The target is a bacterial Roadblock/LAMTOR2 domain-containing protein.

Target sequence: MKNGLMEINETMGVWGSLICDNQGALLEDLTPPALNKATLENVSRHVLDIIGTIGEDLAGLHEVVLHYKQRKVFAVDIQQAILIVICTPSVDIPLLRMSVNVVLARWQSDPKIQKQFEKAFVERV

Starting minibinder sequence: MIEIYPLPGQLIVKMKVRVPLSATEDDLIEIAREKHERNKKLLDLFPGKYLIVVVIFAYEGLDEPPENLKILAATPDGVKVLN

The two are predicted to dock like this:
């Protein structure tokens, strides 16, 4: 998973990326050191609450962009987890989506990554 | 993709909705009103804001250049056609 986050972070304007489970618990992150685990999990729960609130309007789209003054947050529901990418306001969202989709397709076809999702899920029960 | 703009005093939610080619303007207005009503629960997460739901309608079977899109804004005060 870390290598996929590294590729996403190479997109111009990305500050960091993380993966959380459907409860908002952090599975993996590649974010600036100033963002501690508790802060990342609070962001994850806020995003998860937003996704859950608008859920029926997502109608198979699975993506949300949050436009704050100092940041954009790009979130993708990948069913097993939520991918969250924290960006500058000037990030090129179409370009970011392309990079994310390449990584997600690779993860979906990678047995080692699928085992990591399964291990994280079991350890949380 | 849904875009959310938490602005001072406002919460803007933008979404695209696909409709049949037979959809009338009144159909679009009703859909926009329903989307606004459904998304009021976001105000629990963003309290005290004026909710604006912008719906970009794309017709089934048409390409999506800007001239083929119909854009409506639903607010607490009603629905307005933007284009």
């Amino acid at each position: 998973m870390k290598n996929g986050l590294m590729e996403i972070n190479e997109t111009m304007g990305v500050w960091g990326s993380l993966i959380c489970d459907n409860q908002g618990a952090l599975l993996e992150d590649l974010t600036p050191p100033a963002l501690n685990k508790a802060t990342l999990e609070n962001v994850s729960r806020h995003v998860l609450d937003i996704i859950g609130t608008i859920g029926e309007d997502l109608a198979g789209l699975h993506e949300v962009v949050l436009h704050y003054k100092q940041r954009k947050v790009f979130a993708v529901d990948i069913q097993q987890a939520i991918l969250i990418v924290i960006c500058t306001p000037s990030v090129d969202i179409p370009l970011l989506r392309m990079s994310v989709n390449v990584v997600l397709a690779r993860w979906q076809s990678d047995p080692k990554i699928q085992k990591q999702f399964e291990k994280a899920f079991v350890e949380r029960v | 993709m849904i875009e959310i703009y938490p602005l001072p005093g406002q919460l803007i939610v933008k979404m695209k909705v696909r409709v049949p080619l037979s959809a009338t303007e009144d159909d679009l207005i009703e859909i926009a009103r329903e989307k606004h009503e459904r998304n009021k629960k976001l105000l629990d997460l963003f309290p005290g804001k004026y909710l604006i739901v912008v719906v970009i309608f794309a017709y089934e079977g048409l390409d999506e250049p800007p001239e083929n899109l119909k854009i409506l804004a639903a607010t607490p005060d009603g629905v307005k056609v933007l284009n």

All structures and binding outcomes described here are predicted by computation rather than measured.

With I2→L, Y5→L, K41→Y and F46→D installed in trial 1, the binder is predicted to be far inferior. In the parent sequence, binder I2 lies against target I54, D57 and L58, Y5 against target H67 and F46 against target I50, while K41 grazes target T53. The variant cannot be placed reliably on the target. A charged aspartate beside nonpolar I50 is a plausible cause, but no mutation is isolated.

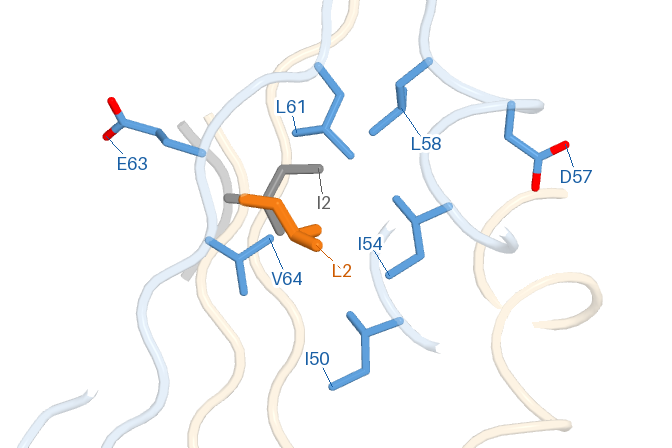
Binder I2→L near target I54, D57 and L58, with the old side chain gray, the new one orange and target residues blue. The close-ups each come from a single predicted structure, whose polar contacts are dashed; the text goes by what most predictions agree on, which may be fewer bonds.

Per the model, I4→V, K35→M, L42→T and L45→W in trial 2 severely impair recognition of the target. Binder I4 ordinarily rests on target L66. In the binder's first helix, K35 forms a salt bridge with target D57, L42 covers target T53 and I54, and L45 meets target D49 and I50. No dependable complex emerges, so the effects of lost charge and altered packing cannot be separated.

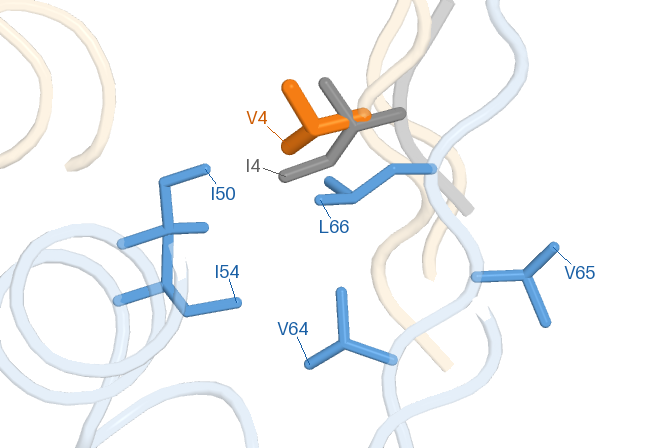
Binder I4→V, overlaid on the parent's pose, near target V64, V65 and L66.

With L42→Q in trial 3, predicted binding gets much worse. Glutamine keeps the contact with target T53 but loses target I54, and added packing of binder R38 on target D57 does not compensate. A polar amide probably suits this nonpolar patch of the target helix less well than leucine.

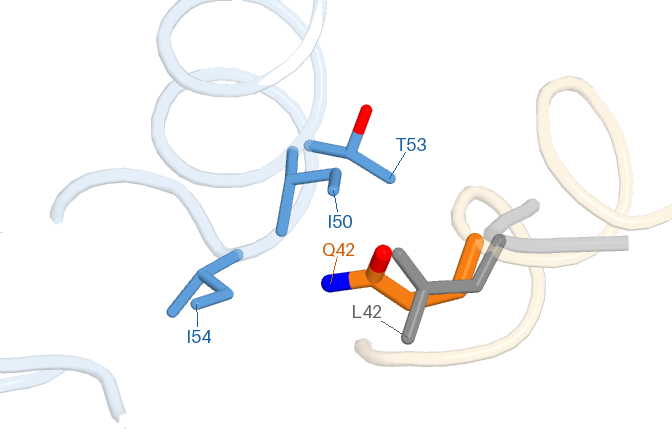
Binder L42→Q beside target I50, T53 and I54.

With I4→P applied in trial 4, binding is expected to be greatly reduced. Binder I4, in the first strand, makes backbone hydrogen bonds with target V65 and H67, whereas the variant has no well-defined bound position. Proline lacks a backbone amide hydrogen and probably disrupts this strand pairing.

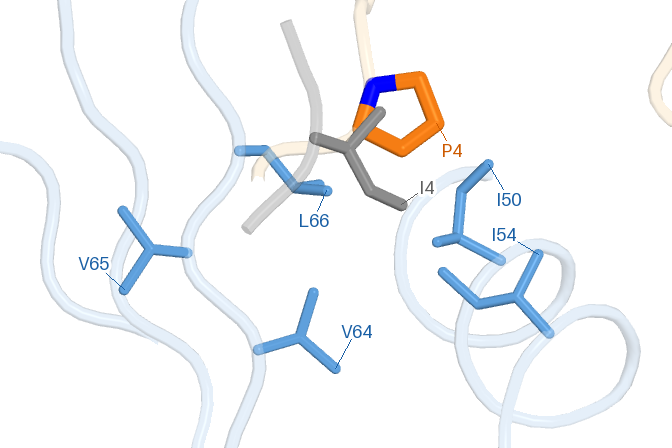
Binder I4→P beside target V64, V65 and L66.

Applied together in trial 5, D26→E, L43→G, Y50→R and P65→S favor predicted binding. Binder positions 26 and 43 lie in the first helix, 50 in the third strand and 65 in a loop. None touches the target consistently before or after, so their contacts do not explain the gain, and no single mutation can be credited. All four enter the parent sequence.

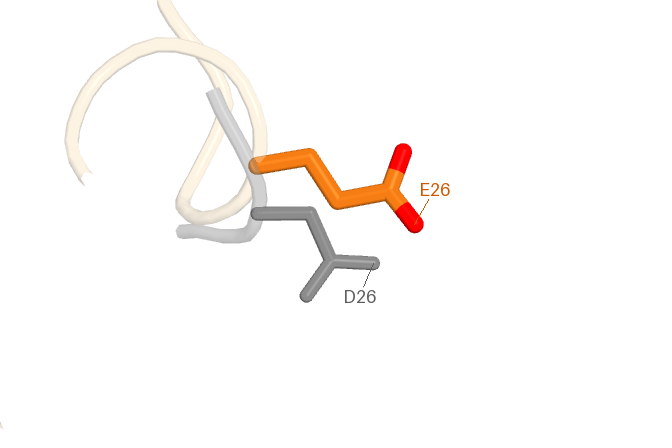
Binder D26→E, with no target residue near enough to draw.

With F46→H installed in trial 6, the binder is predicted to be inferior. In the current parent, this loop phenylalanine contacts target H46 and I50, while histidine retains only I50. The smaller, more polar ring probably covers the surface less effectively, and F46 stays.

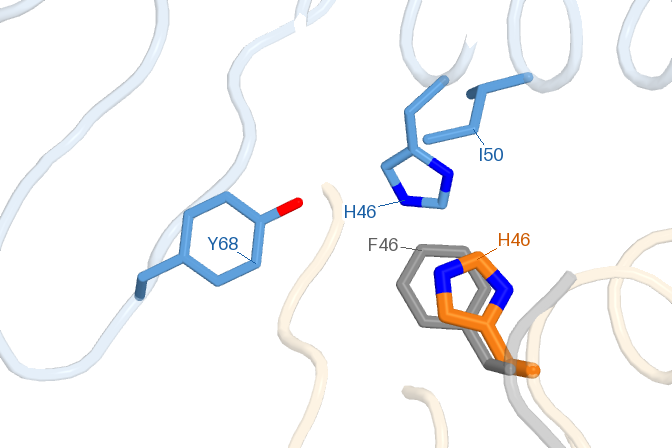
Binder F46→H near target H46, I50 and Y68.

Per the model, L45→A in trial 7 impairs recognition. Leucine reaches from the binder helix to target D49 and I50, but alanine only brushes target H46 and I50. Binder R38 gains packing on target D57 but loses its salt bridge to target E56, and D57 loses its contact with binder I2 and its hydrogen bond with binder N39. Shortening this side chain appears to loosen the wider interface.

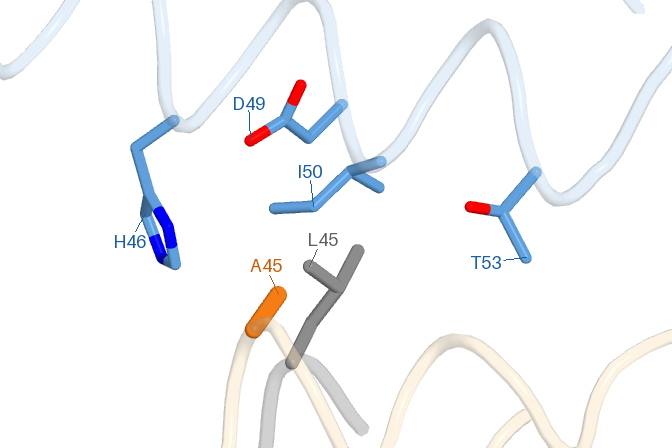
Binder L45→A near target H46, D49, I50 and T53.

When it comes to K35→Y in trial 8, computed binding gets worse. Lysine lies against target D57 and pairs with its charge, whereas tyrosine rests on target L58. Binder E3 gains contact with target V65, but binder M1 loses target I93, and I2 loses target D57 and L58. Aromatic packing seems a poor exchange for the salt bridge and these neighboring contacts.

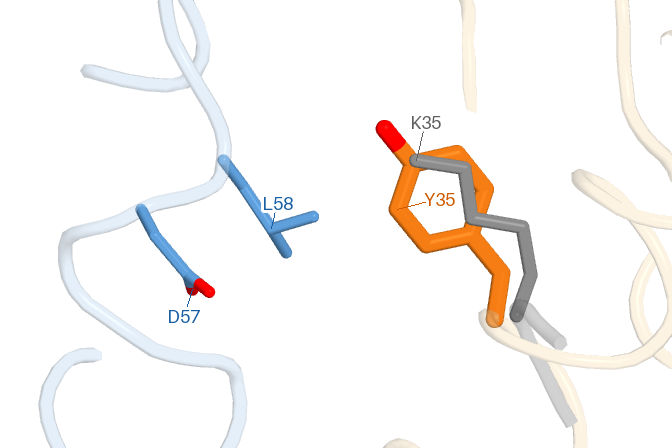
Binder K35→Y beside target D57 and L58.

With K16→P applied in trial 9, binding is predicted to be enhanced. Lysine, in the binder's second strand, has no persistent target contact. Proline meets L61 in a target loop, and adjacent binder M15 gains contact with target D57. The compact nonpolar ring plausibly suits the leucine and may steady the local backbone. P16 joins the parent sequence.

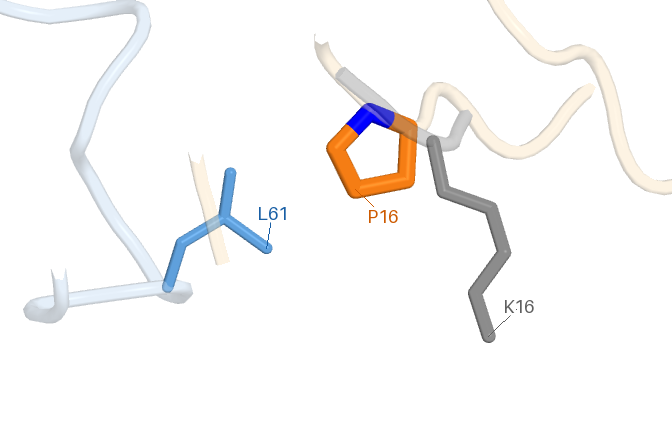
Binder K16→P beside target L61.

Applied to the parent sequence in trial 10, I2→R, K41→R, L42→V and L45→A strongly disfavor modelled binding. Binder I2 now contacts target L61 as well as I54, D57 and L58. Binder L42 and L45 cover the target helix around I50, with K41 at the margin. The variant yields no trustworthy arrangement. Charge among nonpolar residues and reduced helix packing may both contribute, and L45→A is already unfavorable alone.

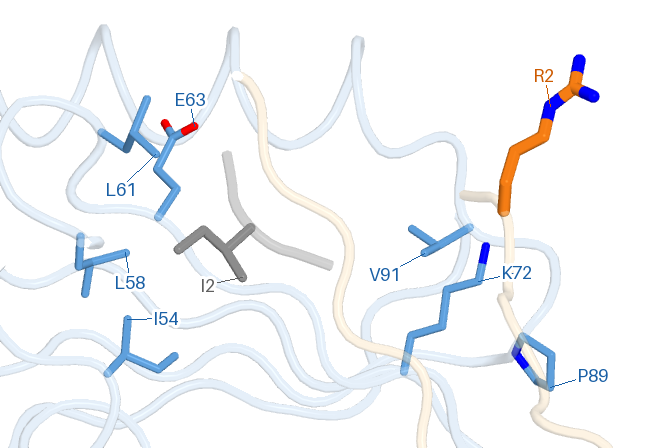
Binder I2→R, overlaid on the parent's pose, near target I54, L58, L61 and E63.

With E25→K installed in trial 11, the binder is predicted to be roughly equivalent. Neither residue at this first-helix position holds a contact with the target, which may explain why reversing the charge matters little. The parent sequence keeps E25.

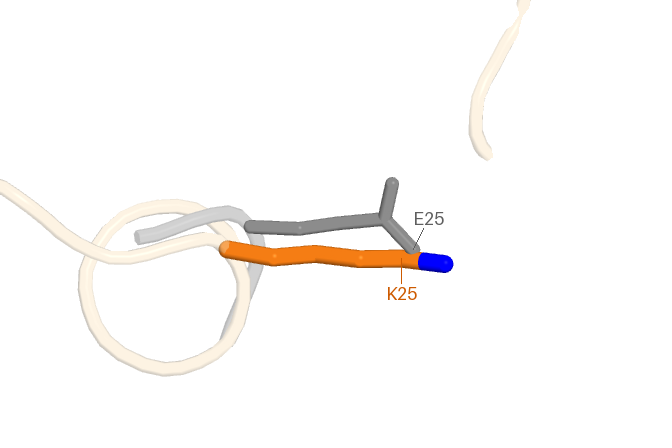
Binder E25→K, with no target residue near enough to draw.

Per the model, V55→P in trial 12 enhances recognition. This position in the binder's third strand makes no sustained target contact with either residue, so contacts do not account for the result. An indirect effect on the binder's shape is possible, although proline often disrupts strands. P55 is carried forward.

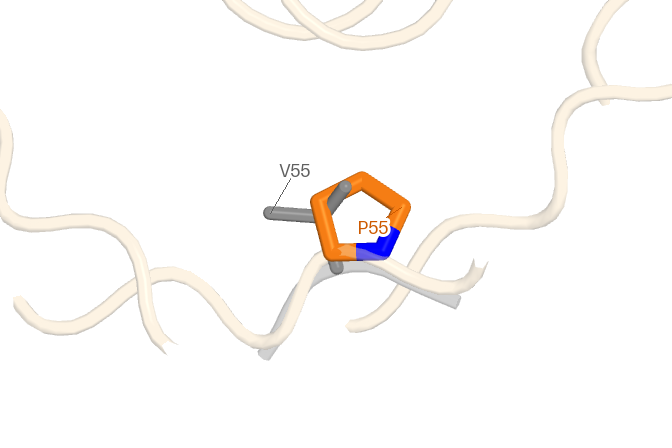
Binder V55→P, with no target residue close enough to show.

For I2→Y, K35→H, L42→W and F46→L in trial 13, predicted binding gets far worse. In the parent, binder I2 and L42 share target I54, K35 pairs with target D57, and F46 leans on target I50. No convincing complex is obtained for the variant. Bulky rings at binder positions 2 and 42 may crowd the interface, and mostly neutral histidine is a poor salt-bridge partner, but individual effects are unresolved.

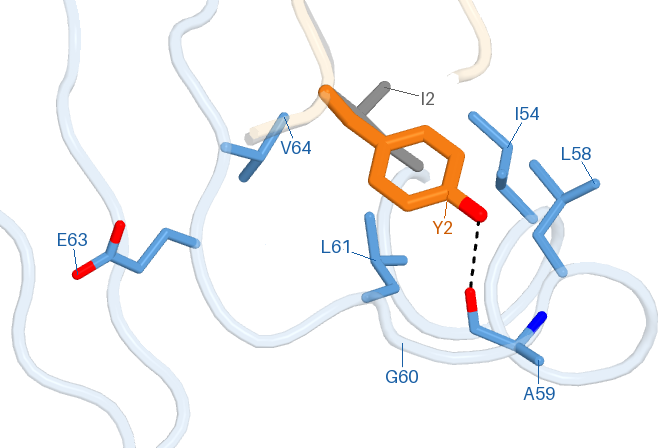
Binder I2→Y near target I54, L58, L61 and V64.

With I2→V applied in trial 14, binding is expected to be reduced. Valine preserves the backbone hydrogen bonds to target E63 and V65 and still touches target I54 and L61, but no longer reaches D57 or L58. Binder M15, P16 and L42 also lose target D57, L61 and I50, respectively, although binder R38 and N39 gain packing on D57. Isoleucine's extra carbon appears to help fill the site.

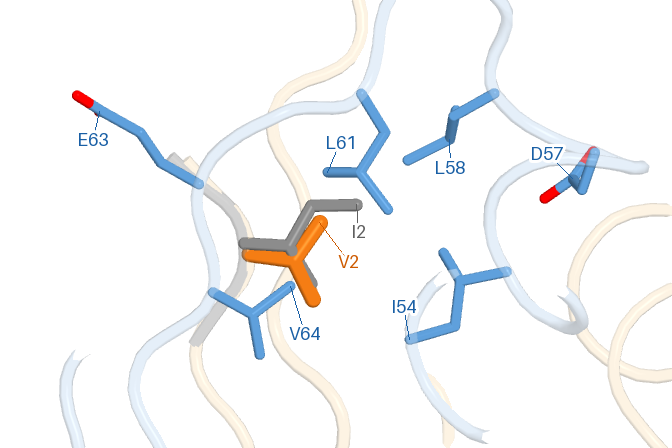
Binder I2→V near target I54, D57, L58 and L61.

Applied to the parent sequence in trial 15, F46→Y is about neutral for predicted binding. Tyrosine keeps phenylalanine's contact with target I50 and adds packing and hydrogen bonds with target H46 and Y68. The cost of removing water from its hydroxyl may offset these additions. The mutation is not adopted.

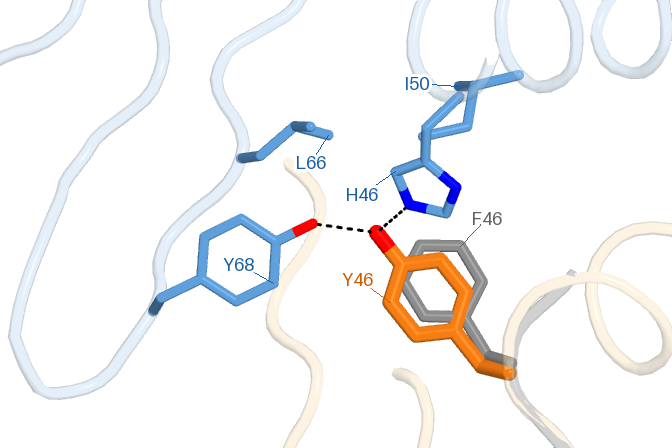
Binder F46→Y near target H46, I50, L66 and Y68.

With I2→K, P16→M, K35→H and L45→F installed in trial 16, the binder is predicted to be much inferior. The mutations replace binder residues that contact target I54 and L58 (I2), L61 (I2 and P16), D57 (K35), and D49 and I50 (L45). The variant's placement is too uncertain to assign new contacts. Lysine in the largely nonpolar site around binder position 2 is one plausible cause among several.

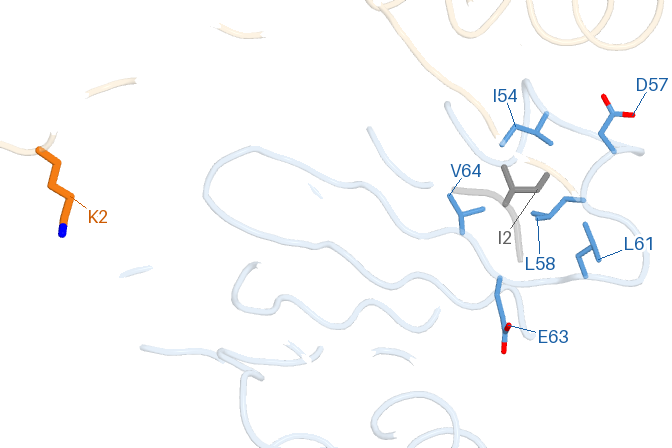
Binder I2→K, overlaid on the parent's pose, near target I54, D57, L58 and L61.

The best design comes from trial 12 and carries K16→P, D26→E, L43→G, Y50→R, V55→P and P65→S. It is predicted to bind far better than the starting sequence, with a confidently modelled interface.

Final sequence: MIEIYPLPGQLIVKMPVRVPLSATEEDLIEIAREKHERNKKLGDLFPGKRLIVVPIFAYEGLDESPENLKILAATPDGVKVLN

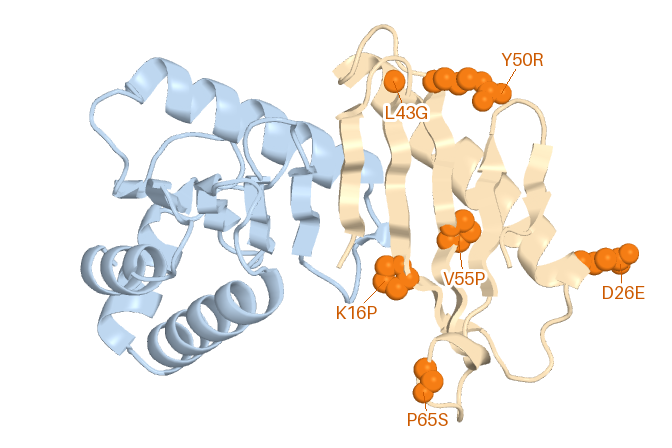
The whole final complex, with the target pale blue, the binder pale orange and side chains that differ from the start as orange spheres.

The predictions favor a binder whose first strand pairs with the backbone of target E63, V65 and H67 through I2 and I4. Isoleucine does better than valine at binder position 2, among target I54, L58 and L61, while I4 lies on target V64 and L66. Proline at binder position 16 adds contact with target L61. Along the target helix, the predictions favor leucines at binder positions 42 and 45, and phenylalanine or tyrosine at 46, around target I50. Acidic target D57 is best matched by lysine at binder position 35, alongside a salt bridge from R38 and a hydrogen bond from N39, neither of which is varied. Mutations away from the interface can also help, for reasons the contacts leave unclear.

The predictions argue against proline at binder position 4, glutamine at 42, histidine at 46, shorter side chains at 2 or 45, and giving up the positive charge at 35. Charged or bulky residues at position 2 are also suspect, although they appear only in combination with other mutations.